Designing a nanobody against a DUF4268 domain

The target is a DUF4268 domain-containing protein from Peptoniphilus gorbachii: MRSVKVSMTLNKSSKEENKYAFDYLYRNKESIENNLGYKLFCNRLDDKKVSTIDVAIENINSRDKSNWEKIAKFHAEMSDAFYKEFVPRLREFQDK

The starting binder is a 112-residue nanobody: EVQLVESGGGLVQAGGSLRLSCVASGITFGLFTMAWYRQPPGNERDWVATINFFGGLYADSVKGRFTVSRDNAKNTLYLQMNSLEPEDTATYYCWDRRRDIWGQGTLVTVSS

Predicted starting complex, target first:
Amino acid sequence: MRSVKVSMTLNKSSKEENKYAFDYLYRNKESIENNLGYKLFCNRLDDKKVSTIDVAIENINSRDKSNWEKIAKFHAEMSDAFYKEFVPRLREFQDK
Amino acid sequence: EVQLVESGGGLVQAGGSLRLSCVASGITFGLFTMAWYRQPPGNERDWVATINFFGGLYADSVKGRFTVSRDNAKNTLYLQMNSLEPEDTATYYCWDRRRDIWGQGTLVTVSS
């Protein structure tokens, strides 16, 4: 395996709610990508209750110790980014 | 307490080159996401380029002409701008995503 991935899962109790939230975030896909410098892989998963939004770093081997600092910083940045890019947009969605 | 200061703007003829710098004080960039935005006269602020630990991402209008880079030892973000066009005329801003802070901007004017 030559990639590292982080996923945000939209997993509220209602399938309909998850798809509406996904579609709201999807409208902002390019803006989020521009702010982060990473591409988003947005999976609506119409046949499932959940939807996911993934970020991956390709061509990086997580078993290679020389990559561990890079991978740790990627996870830290993604944790911060989910809080700053996704949470505010989800709050806007919930309010109206 | 934390400041970003852009420099390197000026007047340049079309086809020319310029390198912008953004120096940070009170922080260490730490290889986290930084970006360049620009605001053309009378227009909204537009995204230009973003750098993170793994590389850069560029707006289509600048791809192949601009390069974002950084020197963490100097706390400095760079934007190398080549093959400049009059449409590149704008005030250029650097942005620290994590801290949500902006510099004051540096004006670039490209004459035909």

The site on the target includes a helix and loop running from Glu33 to Lys39, nonpolar Ile57 and Ile60, and a helical stretch from Lys70 to Lys84. The nanobody meets it with all three CDR loops and some framework. Numbering is sequential along each chain, not by an antibody scheme.

Nothing is measured in a lab: structures are computed, and each effect is judged by how a prediction model rates the interface. Mutations are always in the binder, and each design is compared with the baseline, the best so far.

What does Phe53Ile/Leu57Arg do in CDR2, where Phe53 rests against target Lys70 and Leu57 against target Gly37? The design scores far above the start and becomes the baseline. Ile53 touches the target's Lys70, Lys73 and Phe74, while Arg57 keeps Gly37 and forms a salt bridge with Glu33. Better packing, charge pairing or both could be responsible.

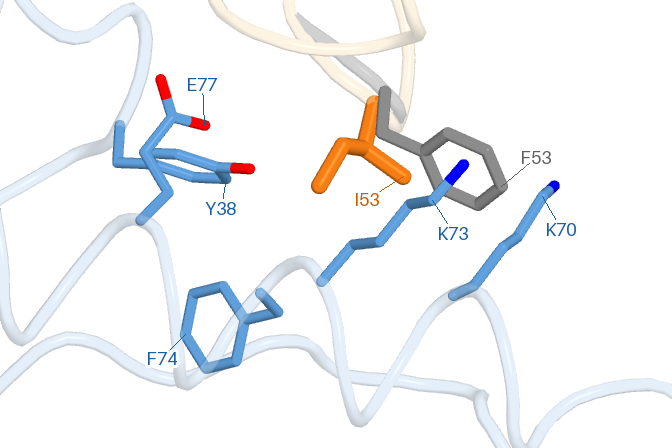
Phe53Ile near target Lys70, Lys73 and Phe74, with the old side chain gray, the new one orange and target residues blue. Throughout, dashed lines are the polar contacts of just the one model drawn; the text follows the consensus of the predictions, so the two can differ.

What about Thr50Arg/Trp95Gln? Thr50 in CDR2 hydrogen-bonds to the target's Asn34 backbone and touches Gly37, while Trp95 in CDR3 lies against target Asn35. The modelled interface deteriorates sharply, and no reliable binding arrangement emerges. Arginine may be too long to sit so near the target's backbone, or glutamine may be a poor substitute for a broad ring.

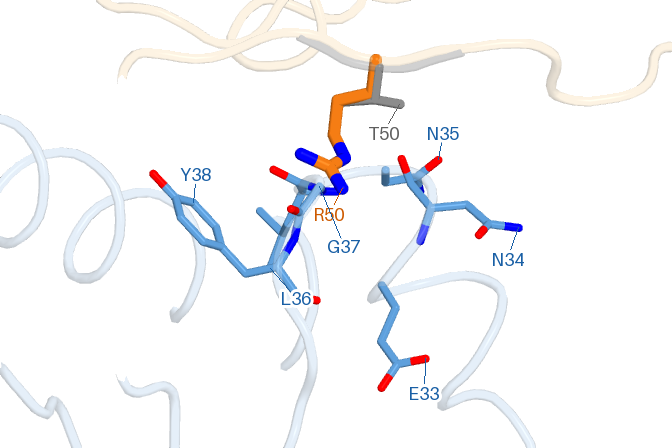
Thr50Arg overlaid on the earlier pose, near target Asn34 and Gly37.

How does Phe32Trp/Arg57Val fare, given that Phe32 in CDR1 touches target Glu77 and Arg57 pairs with target Glu33? It scores above the baseline, and both mutations are kept. Trp32 reaches the target's Lys73 as well as Glu77. Val57 retains only Gly37, and the binder's Thr33 and Arg97 lose target Leu36. The larger ring may cover enough helix to outweigh these losses; evidently the Glu33 salt bridge is not indispensable.

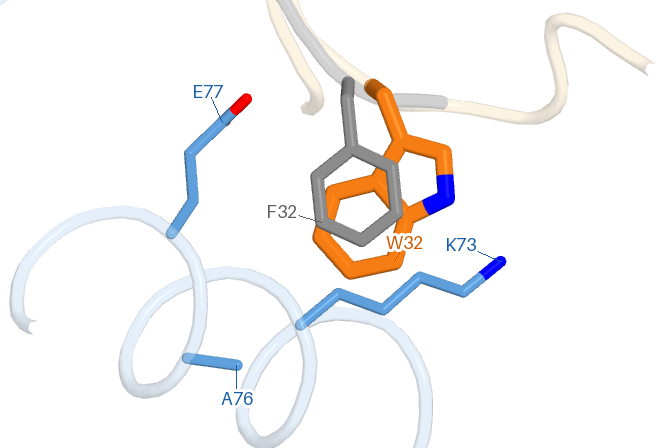
Phe32Trp beside target Lys73, Ala76 and Glu77.

What follows from Asn52His/Ile53Val? Asn52 in CDR2 hydrogen-bonds to the target backbone at Leu36 and Gly37 and touches Tyr38, while Ile53 meets target Lys70, Lys73 and Phe74. The pair is expected to reduce affinity greatly. His52 touches the target's Tyr38 and Ile57 but makes neither backbone bond, and Val53 keeps only Lys70. A ring probably cannot reproduce the amide's bonding geometry, though the thinner packing may also matter.

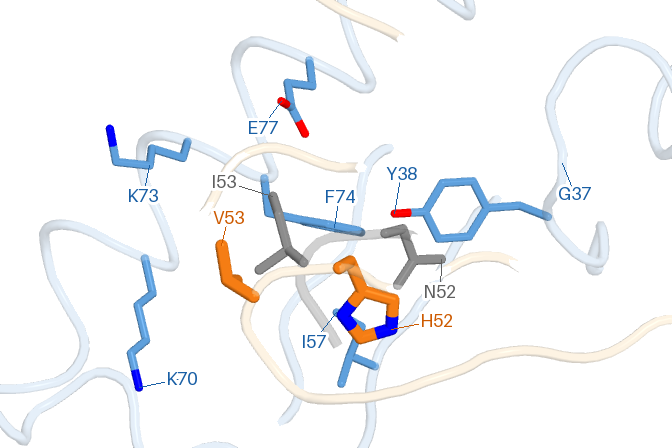
Asn52His and Ile53Val among target Gly37, Tyr38, Ile57, Lys70 and Phe74.

And Trp32Phe/Phe54Ile? Trp32 covers target Lys73 and Glu77, and Phe54 in CDR2 nestles among target Tyr38, Ile57, Ile60 and Phe74. The design scores far below the baseline. Phe32 gives up Lys73 and Ile54 gives up Ile60 and Phe74, although the contacts with target Leu36 return. Isoleucine seems too short to fill this hydrophobic pocket, and the smaller ring at 32 may add to the cost.

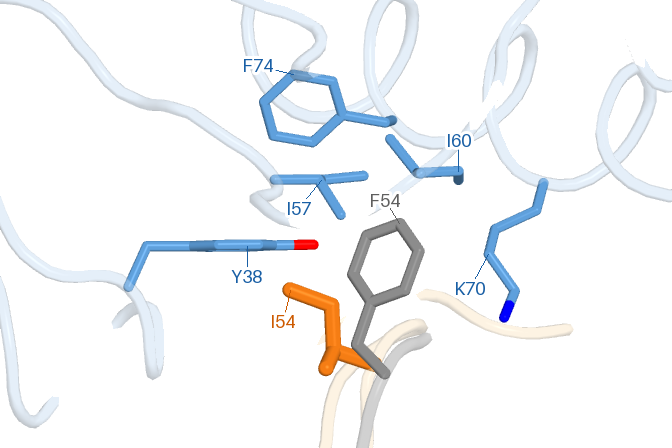
Phe54Ile among target Tyr38, Ile57, Ile60 and Phe74.

What happens with Phe54Tyr/Trp95Ser, which changes the ring in that pocket and the ring against target Asn35? The modelled interface deteriorates severely, leaving no dependable pose. Tyrosine brings a polar hydroxyl into greasy surroundings and serine removes most of a large side chain, so either could be at fault.

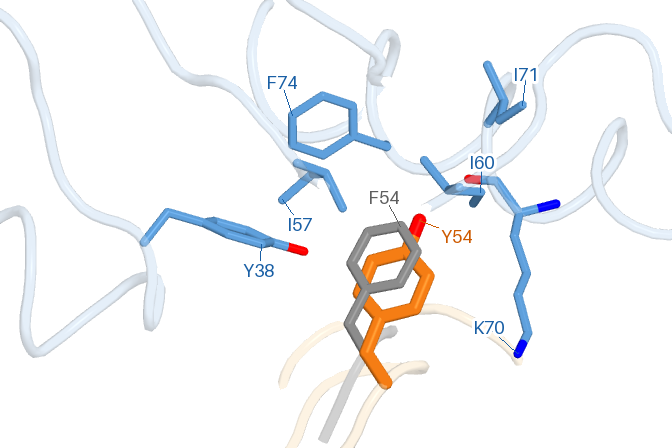
Phe54Tyr overlaid on the earlier pose, near target Tyr38, Ile60 and Phe74.

Where does Thr33Val/Val57Asp lead? Thr33 in CDR1 hydrogen-bonds to target Glu77 through both backbone and side chain, and Val57 touches target Gly37. It scores far below the baseline, and the model cannot place the binder with confidence. Valine has threonine's shape without its hydroxyl, so the side-chain bond is impossible, and aspartate may be repelled by the target's Glu33.

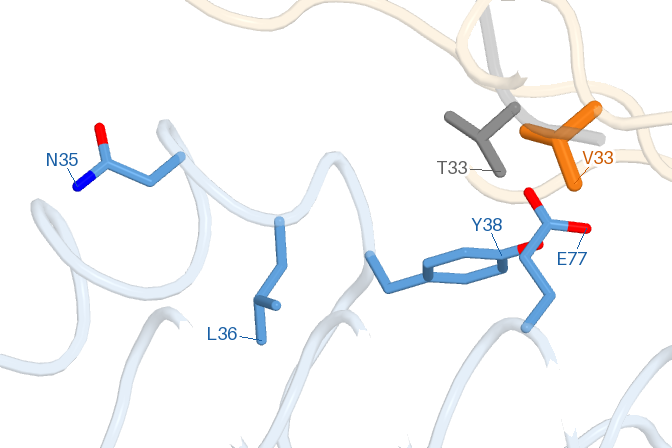
Thr33Val near target Leu36 and Glu77.

What of Trp32Lys/Ile53Val/Arg97Leu/Arg98Tyr? Trp32 and Ile53 lie along the target helix bearing Lys73. In CDR3, Arg97 forms salt bridges with target Glu77 and Asp80, and Arg98 bonds through its backbone to target Lys84. Predicted affinity falls steeply. Lys32 only grazes Glu77, Val53 keeps just Lys70, and Leu97 merely brushes its neighbours. Tyr98 preserves the backbone bond and touches Asp80, which apparently cannot make up for the lost salt bridges and packing.

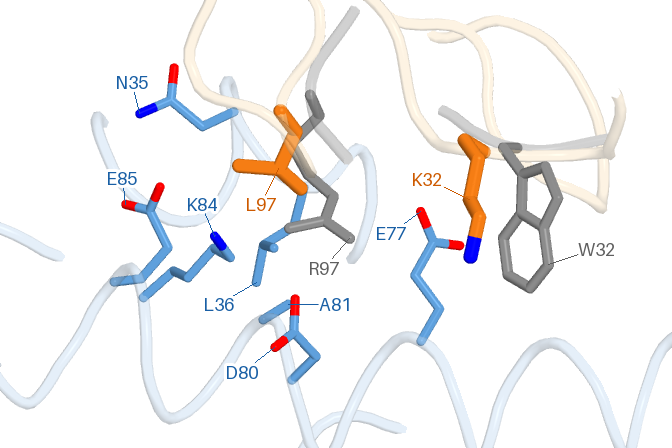
Arg97Leu and Trp32Lys near target Glu77, Asp80 and Lys84.

What if the mutations are Thr33Arg/Arg97Tyr, replacing two residues that both bond to target Glu77? The design scores far below the baseline and has no trustworthy pose. Moving the positive charge is evidently not enough: arginine may not fit the threonine's space, and tyrosine cannot form salt bridges.

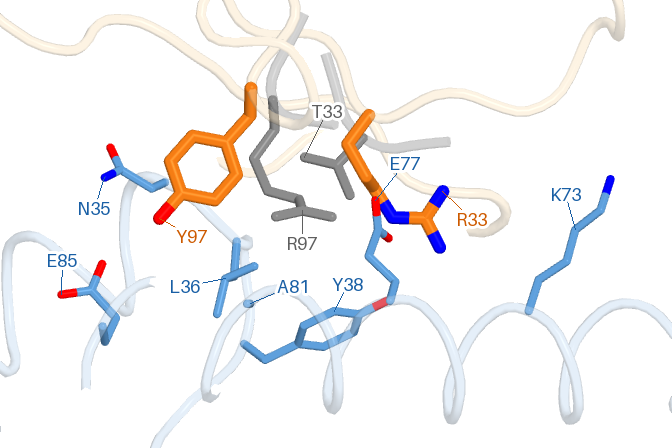
Arg97Tyr and Thr33Arg overlaid on the earlier pose, near target Leu36 and Glu77.

How about Leu31Gly/Ile53Leu/Arg97Pro/Arg98Pro? Leu31 in CDR1 and Ile53 both touch target Lys70, while the arginines engage target Glu77, Asp80 and Lys84. The modelled interface deteriorates drastically, with no settled placement. Consecutive prolines remove the charges and may distort CDR3, but the other two mutations could share the blame.

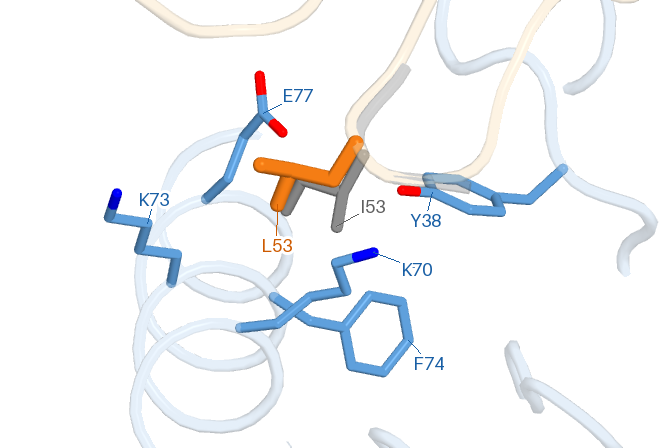
Ile53Leu near target Lys70, Lys73 and Phe74.

What comes of Ile53Val/Gly55Ser/Gly56Thr/Val57Arg, all in CDR2? Ile53 meets target Lys70, Lys73 and Phe74, the glycines have no steady contact, and Val57 touches target Gly37. The set is expected to enhance affinity and becomes the baseline. Val53 holds Lys70 and Phe74, Ser55 skims Gly37 and Tyr38, Thr56 makes no lasting contact, and Arg57 regains the Glu33 salt bridge. Elsewhere, Trp32 gains target Ala76, Asn52 a hydrogen bond to Tyr38, and Phe54 a contact with Ile71.

Replacing flexible glycines may steady the loop, though no single mutation can be credited. Val53 also appeared in two poor designs, so its companions probably mattered more there.

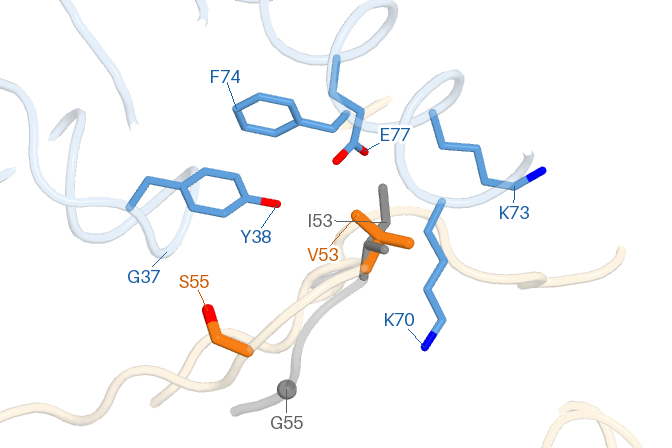
Ile53Val and Gly55Ser near target Gly37, Tyr38, Lys70 and Phe74.

What would Leu31Tyr/Phe54Tyr/Arg97Pro/Arg98Ile bring? Leu31 now touches target Lys70 and Lys73, Phe54 fills its pocket, Arg97 pairs with target Glu77 and Asp80, and Arg98 bonds to target Lys84. The result scores far below the baseline. Tyr31 keeps only Lys73. Tyr54 bonds to the target's Glu58 backbone but retains only Ile57 of the pocket. Pro97 touches Asn35, and Ile98 lies against Leu36, Glu77, Asp80 and Ala81. These contacts seem a poor trade for the salt bridges and pocket packing.

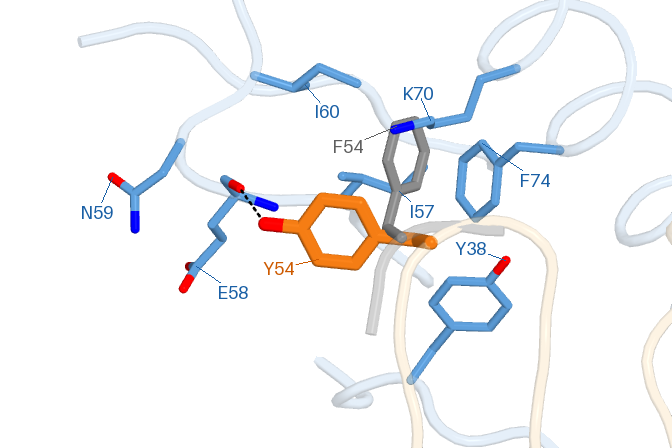
Phe54Tyr near target Ile57, Glu58, Ile60 and Phe74.

How does Arg57His/Trp95Tyr compare, with Arg57 paired to target Glu33 and Trp95 resting on target Asn35? The modelled interface deteriorates. His57 bonds to the target's Gly37 backbone but loses Glu33, and Tyr95 scarcely reaches Asn35. Arg97 also loses its salt bridge to Glu77, suggesting that these smaller side chains disturb more than their own contacts.

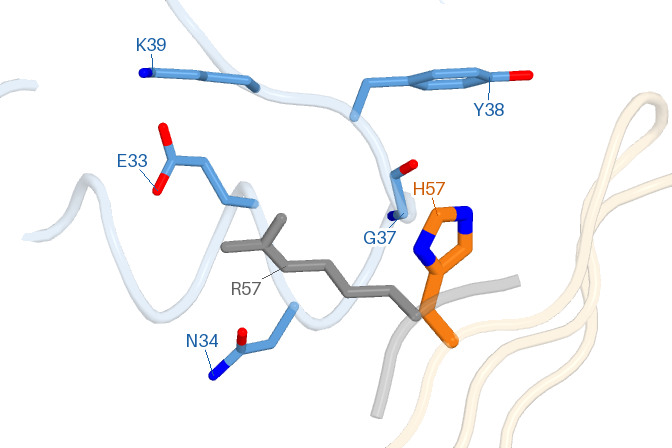
Arg57His beside target Glu33 and Gly37.

What is the effect of Thr33Ser/Arg97Asp, again at the residues that bond to target Glu77? Expected affinity drops heavily, and no convincing pose is found. Serine keeps a hydroxyl, so suspicion falls mainly on aspartate, which would put negative charge beside the target's Glu77 and Asp80.

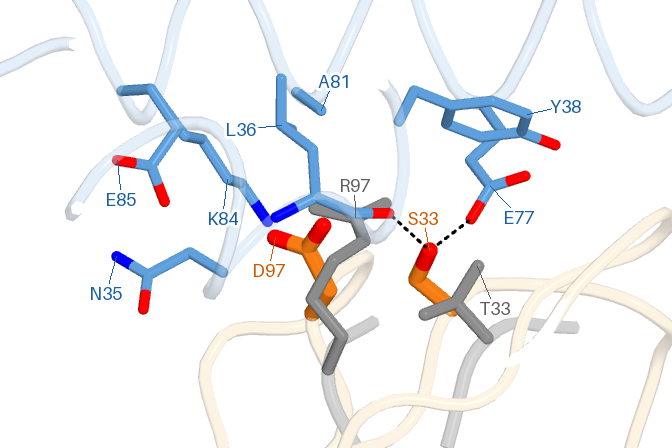
Arg97Asp and Thr33Ser near target Glu77 and Lys84.

And Arg57Thr/Trp95Phe/Arg97Gln/Arg98Asn? The old residues engage target Glu33, Asn35, the Glu77 and Asp80 pair, and Lys84, respectively. This design scores far below the baseline, with its placement uncertain. Neutral polar groups can hydrogen-bond but cannot pair charges, which may explain the loss, although the smaller ring at 95 could contribute.

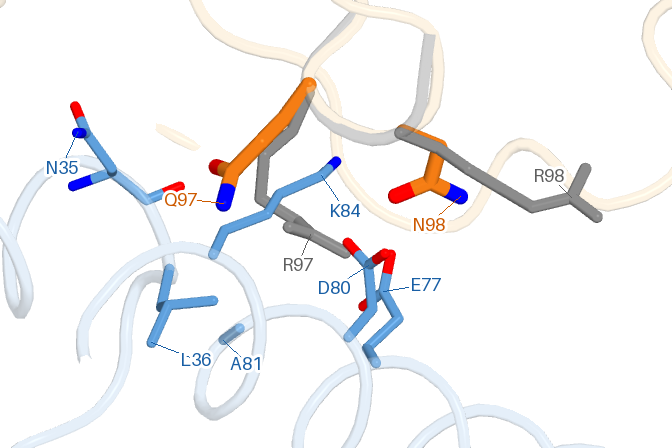
Arg97Gln and Arg98Asn overlaid on the earlier pose, near target Glu77, Asp80 and Lys84.

What does Leu31Val/Phe54Tyr do to Leu31's contacts with target Lys70 and Lys73, and to Phe54's place in the pocket? It is expected to reduce affinity. Val31 loses Lys70. Tyr54 again bonds to the target's Glu58 backbone and keeps Tyr38 and Ile57, but loses Ile60, Lys70, Ile71 and Phe74. The hydroxyl appears to draw the ring away from its nonpolar partners.

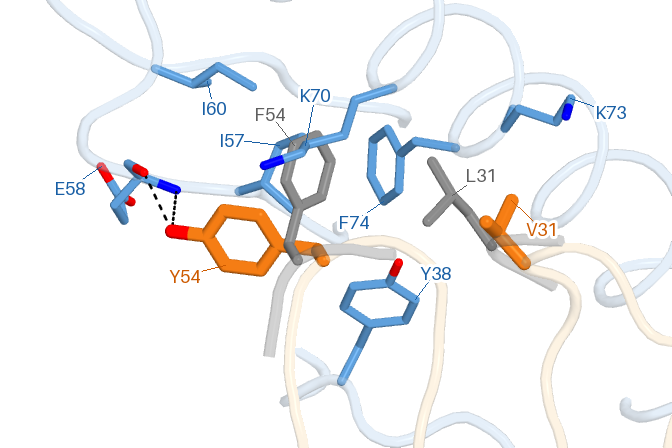
Phe54Tyr and Leu31Val near target Tyr38, Glu58, Lys70 and Phe74.

What about Val53Ile/Arg97Lys, where Val53 touches target Lys70 and Phe74, and Arg97 touches target Leu36 while pairing with Glu77 and Asp80? The modelled interface deteriorates greatly. Ile53 adds Lys73, but Lys97 keeps only Leu36. Since isoleucine served in earlier baselines, lysine is the likelier cause. It has the same charge as arginine but lacks the broad guanidinium group that can span two carboxylates.

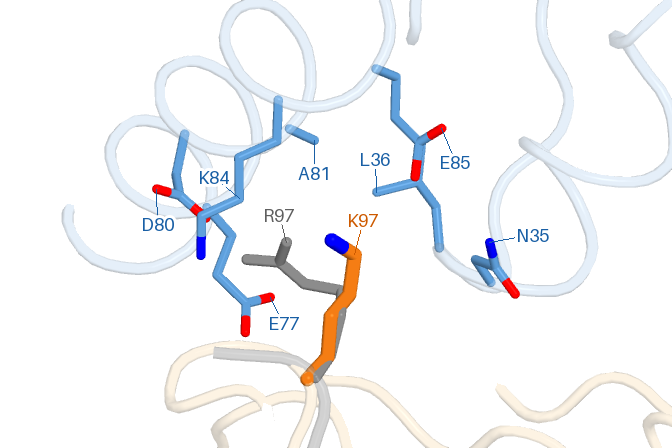
Arg97Lys near target Leu36, Glu77 and Asp80.

Where does Trp32Tyr/Ser55Glu land, given that Trp32 covers target Lys73, Ala76 and Glu77 while Ser55 skims target Gly37 and Tyr38? It scores below the baseline. Tyr32 loses Ala76, and Glu55 settles against target Tyr38 while Phe54 loses that contact. The smaller ring may cover the helix less well, and glutamate may crowd its neighbour.

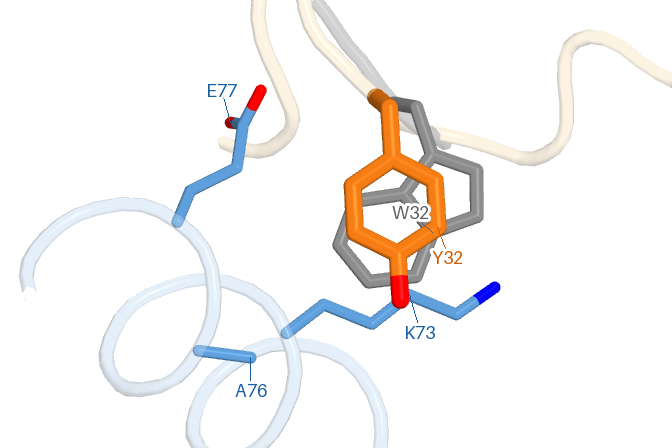
Trp32Tyr beside target Lys73, Ala76 and Glu77.

What results from Leu31Phe/Val53Phe/Arg57Ile/Arg97Met? Leu31 and Val53 both touch target Lys70, while Arg57 pairs with target Glu33 and Arg97 with Glu77 and Asp80. Predicted affinity is greatly reduced, and the model offers no firm pose. Two added rings may crowd the helix just as these salt bridges are removed, but the causes cannot be separated.

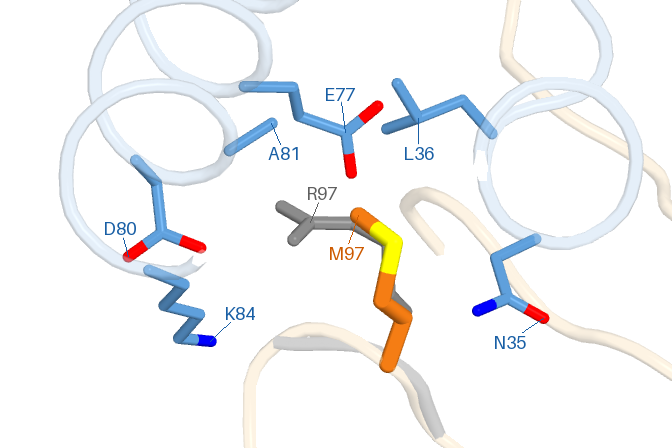
Arg97Met overlaid on the earlier pose, near target Glu77 and Asp80.

The best design therefore carries Phe32Trp/Phe53Val/Gly55Ser/Gly56Thr/Leu57Arg. It scores far above the start, and its interface is predicted with confidence.

Its sequence is: EVQLVESGGGLVQAGGSLRLSCVASGITFGLWTMAWYRQPPGNERDWVATINVFSTRYADSVKGRFTVSRDNAKNTLYLQMNSLEPEDTATYYCWDRRRDIWGQGTLVTVSS

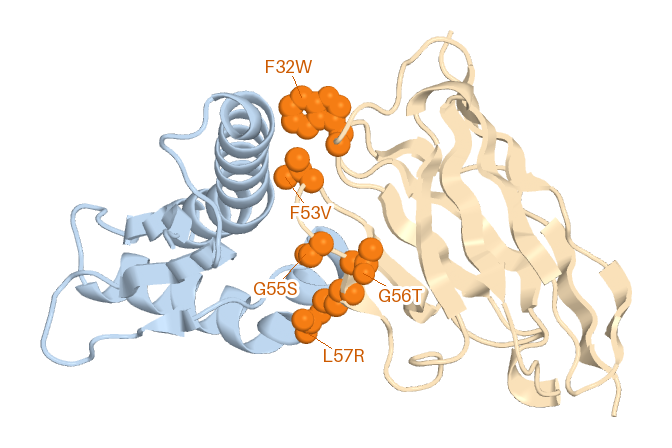
The whole final complex, with the target pale blue, the binder pale orange and side chains that differ from the start as orange spheres.

So what does this target want? Mutations always came in groups, so each preference is an inference. The predictions favor arginine at binder position 97, spanning target Glu77 and Asp80; every design replacing it fares far worse, even with lysine. They favor phenylalanine at 54 for the hydrophobic pocket, and tryptophan at 32 with leucine at 31 and valine or isoleucine at 53 along the helix.

They also favor keeping the binder's small hydrogen-bonding residues, Thr33 for target Glu77 and Thr50 and Asn52 for the target's backbone, along with Trp95 against target Asn35. Arg57 can usefully pair with target Glu33, though valine is tolerated there, and Ser55 and Thr56 may steady CDR2. The predictions argue against acids facing the target's acids, bulky replacements for those small polar residues, prolines at 97 and 98, and a shorter or hydroxyl-bearing side chain in the pocket.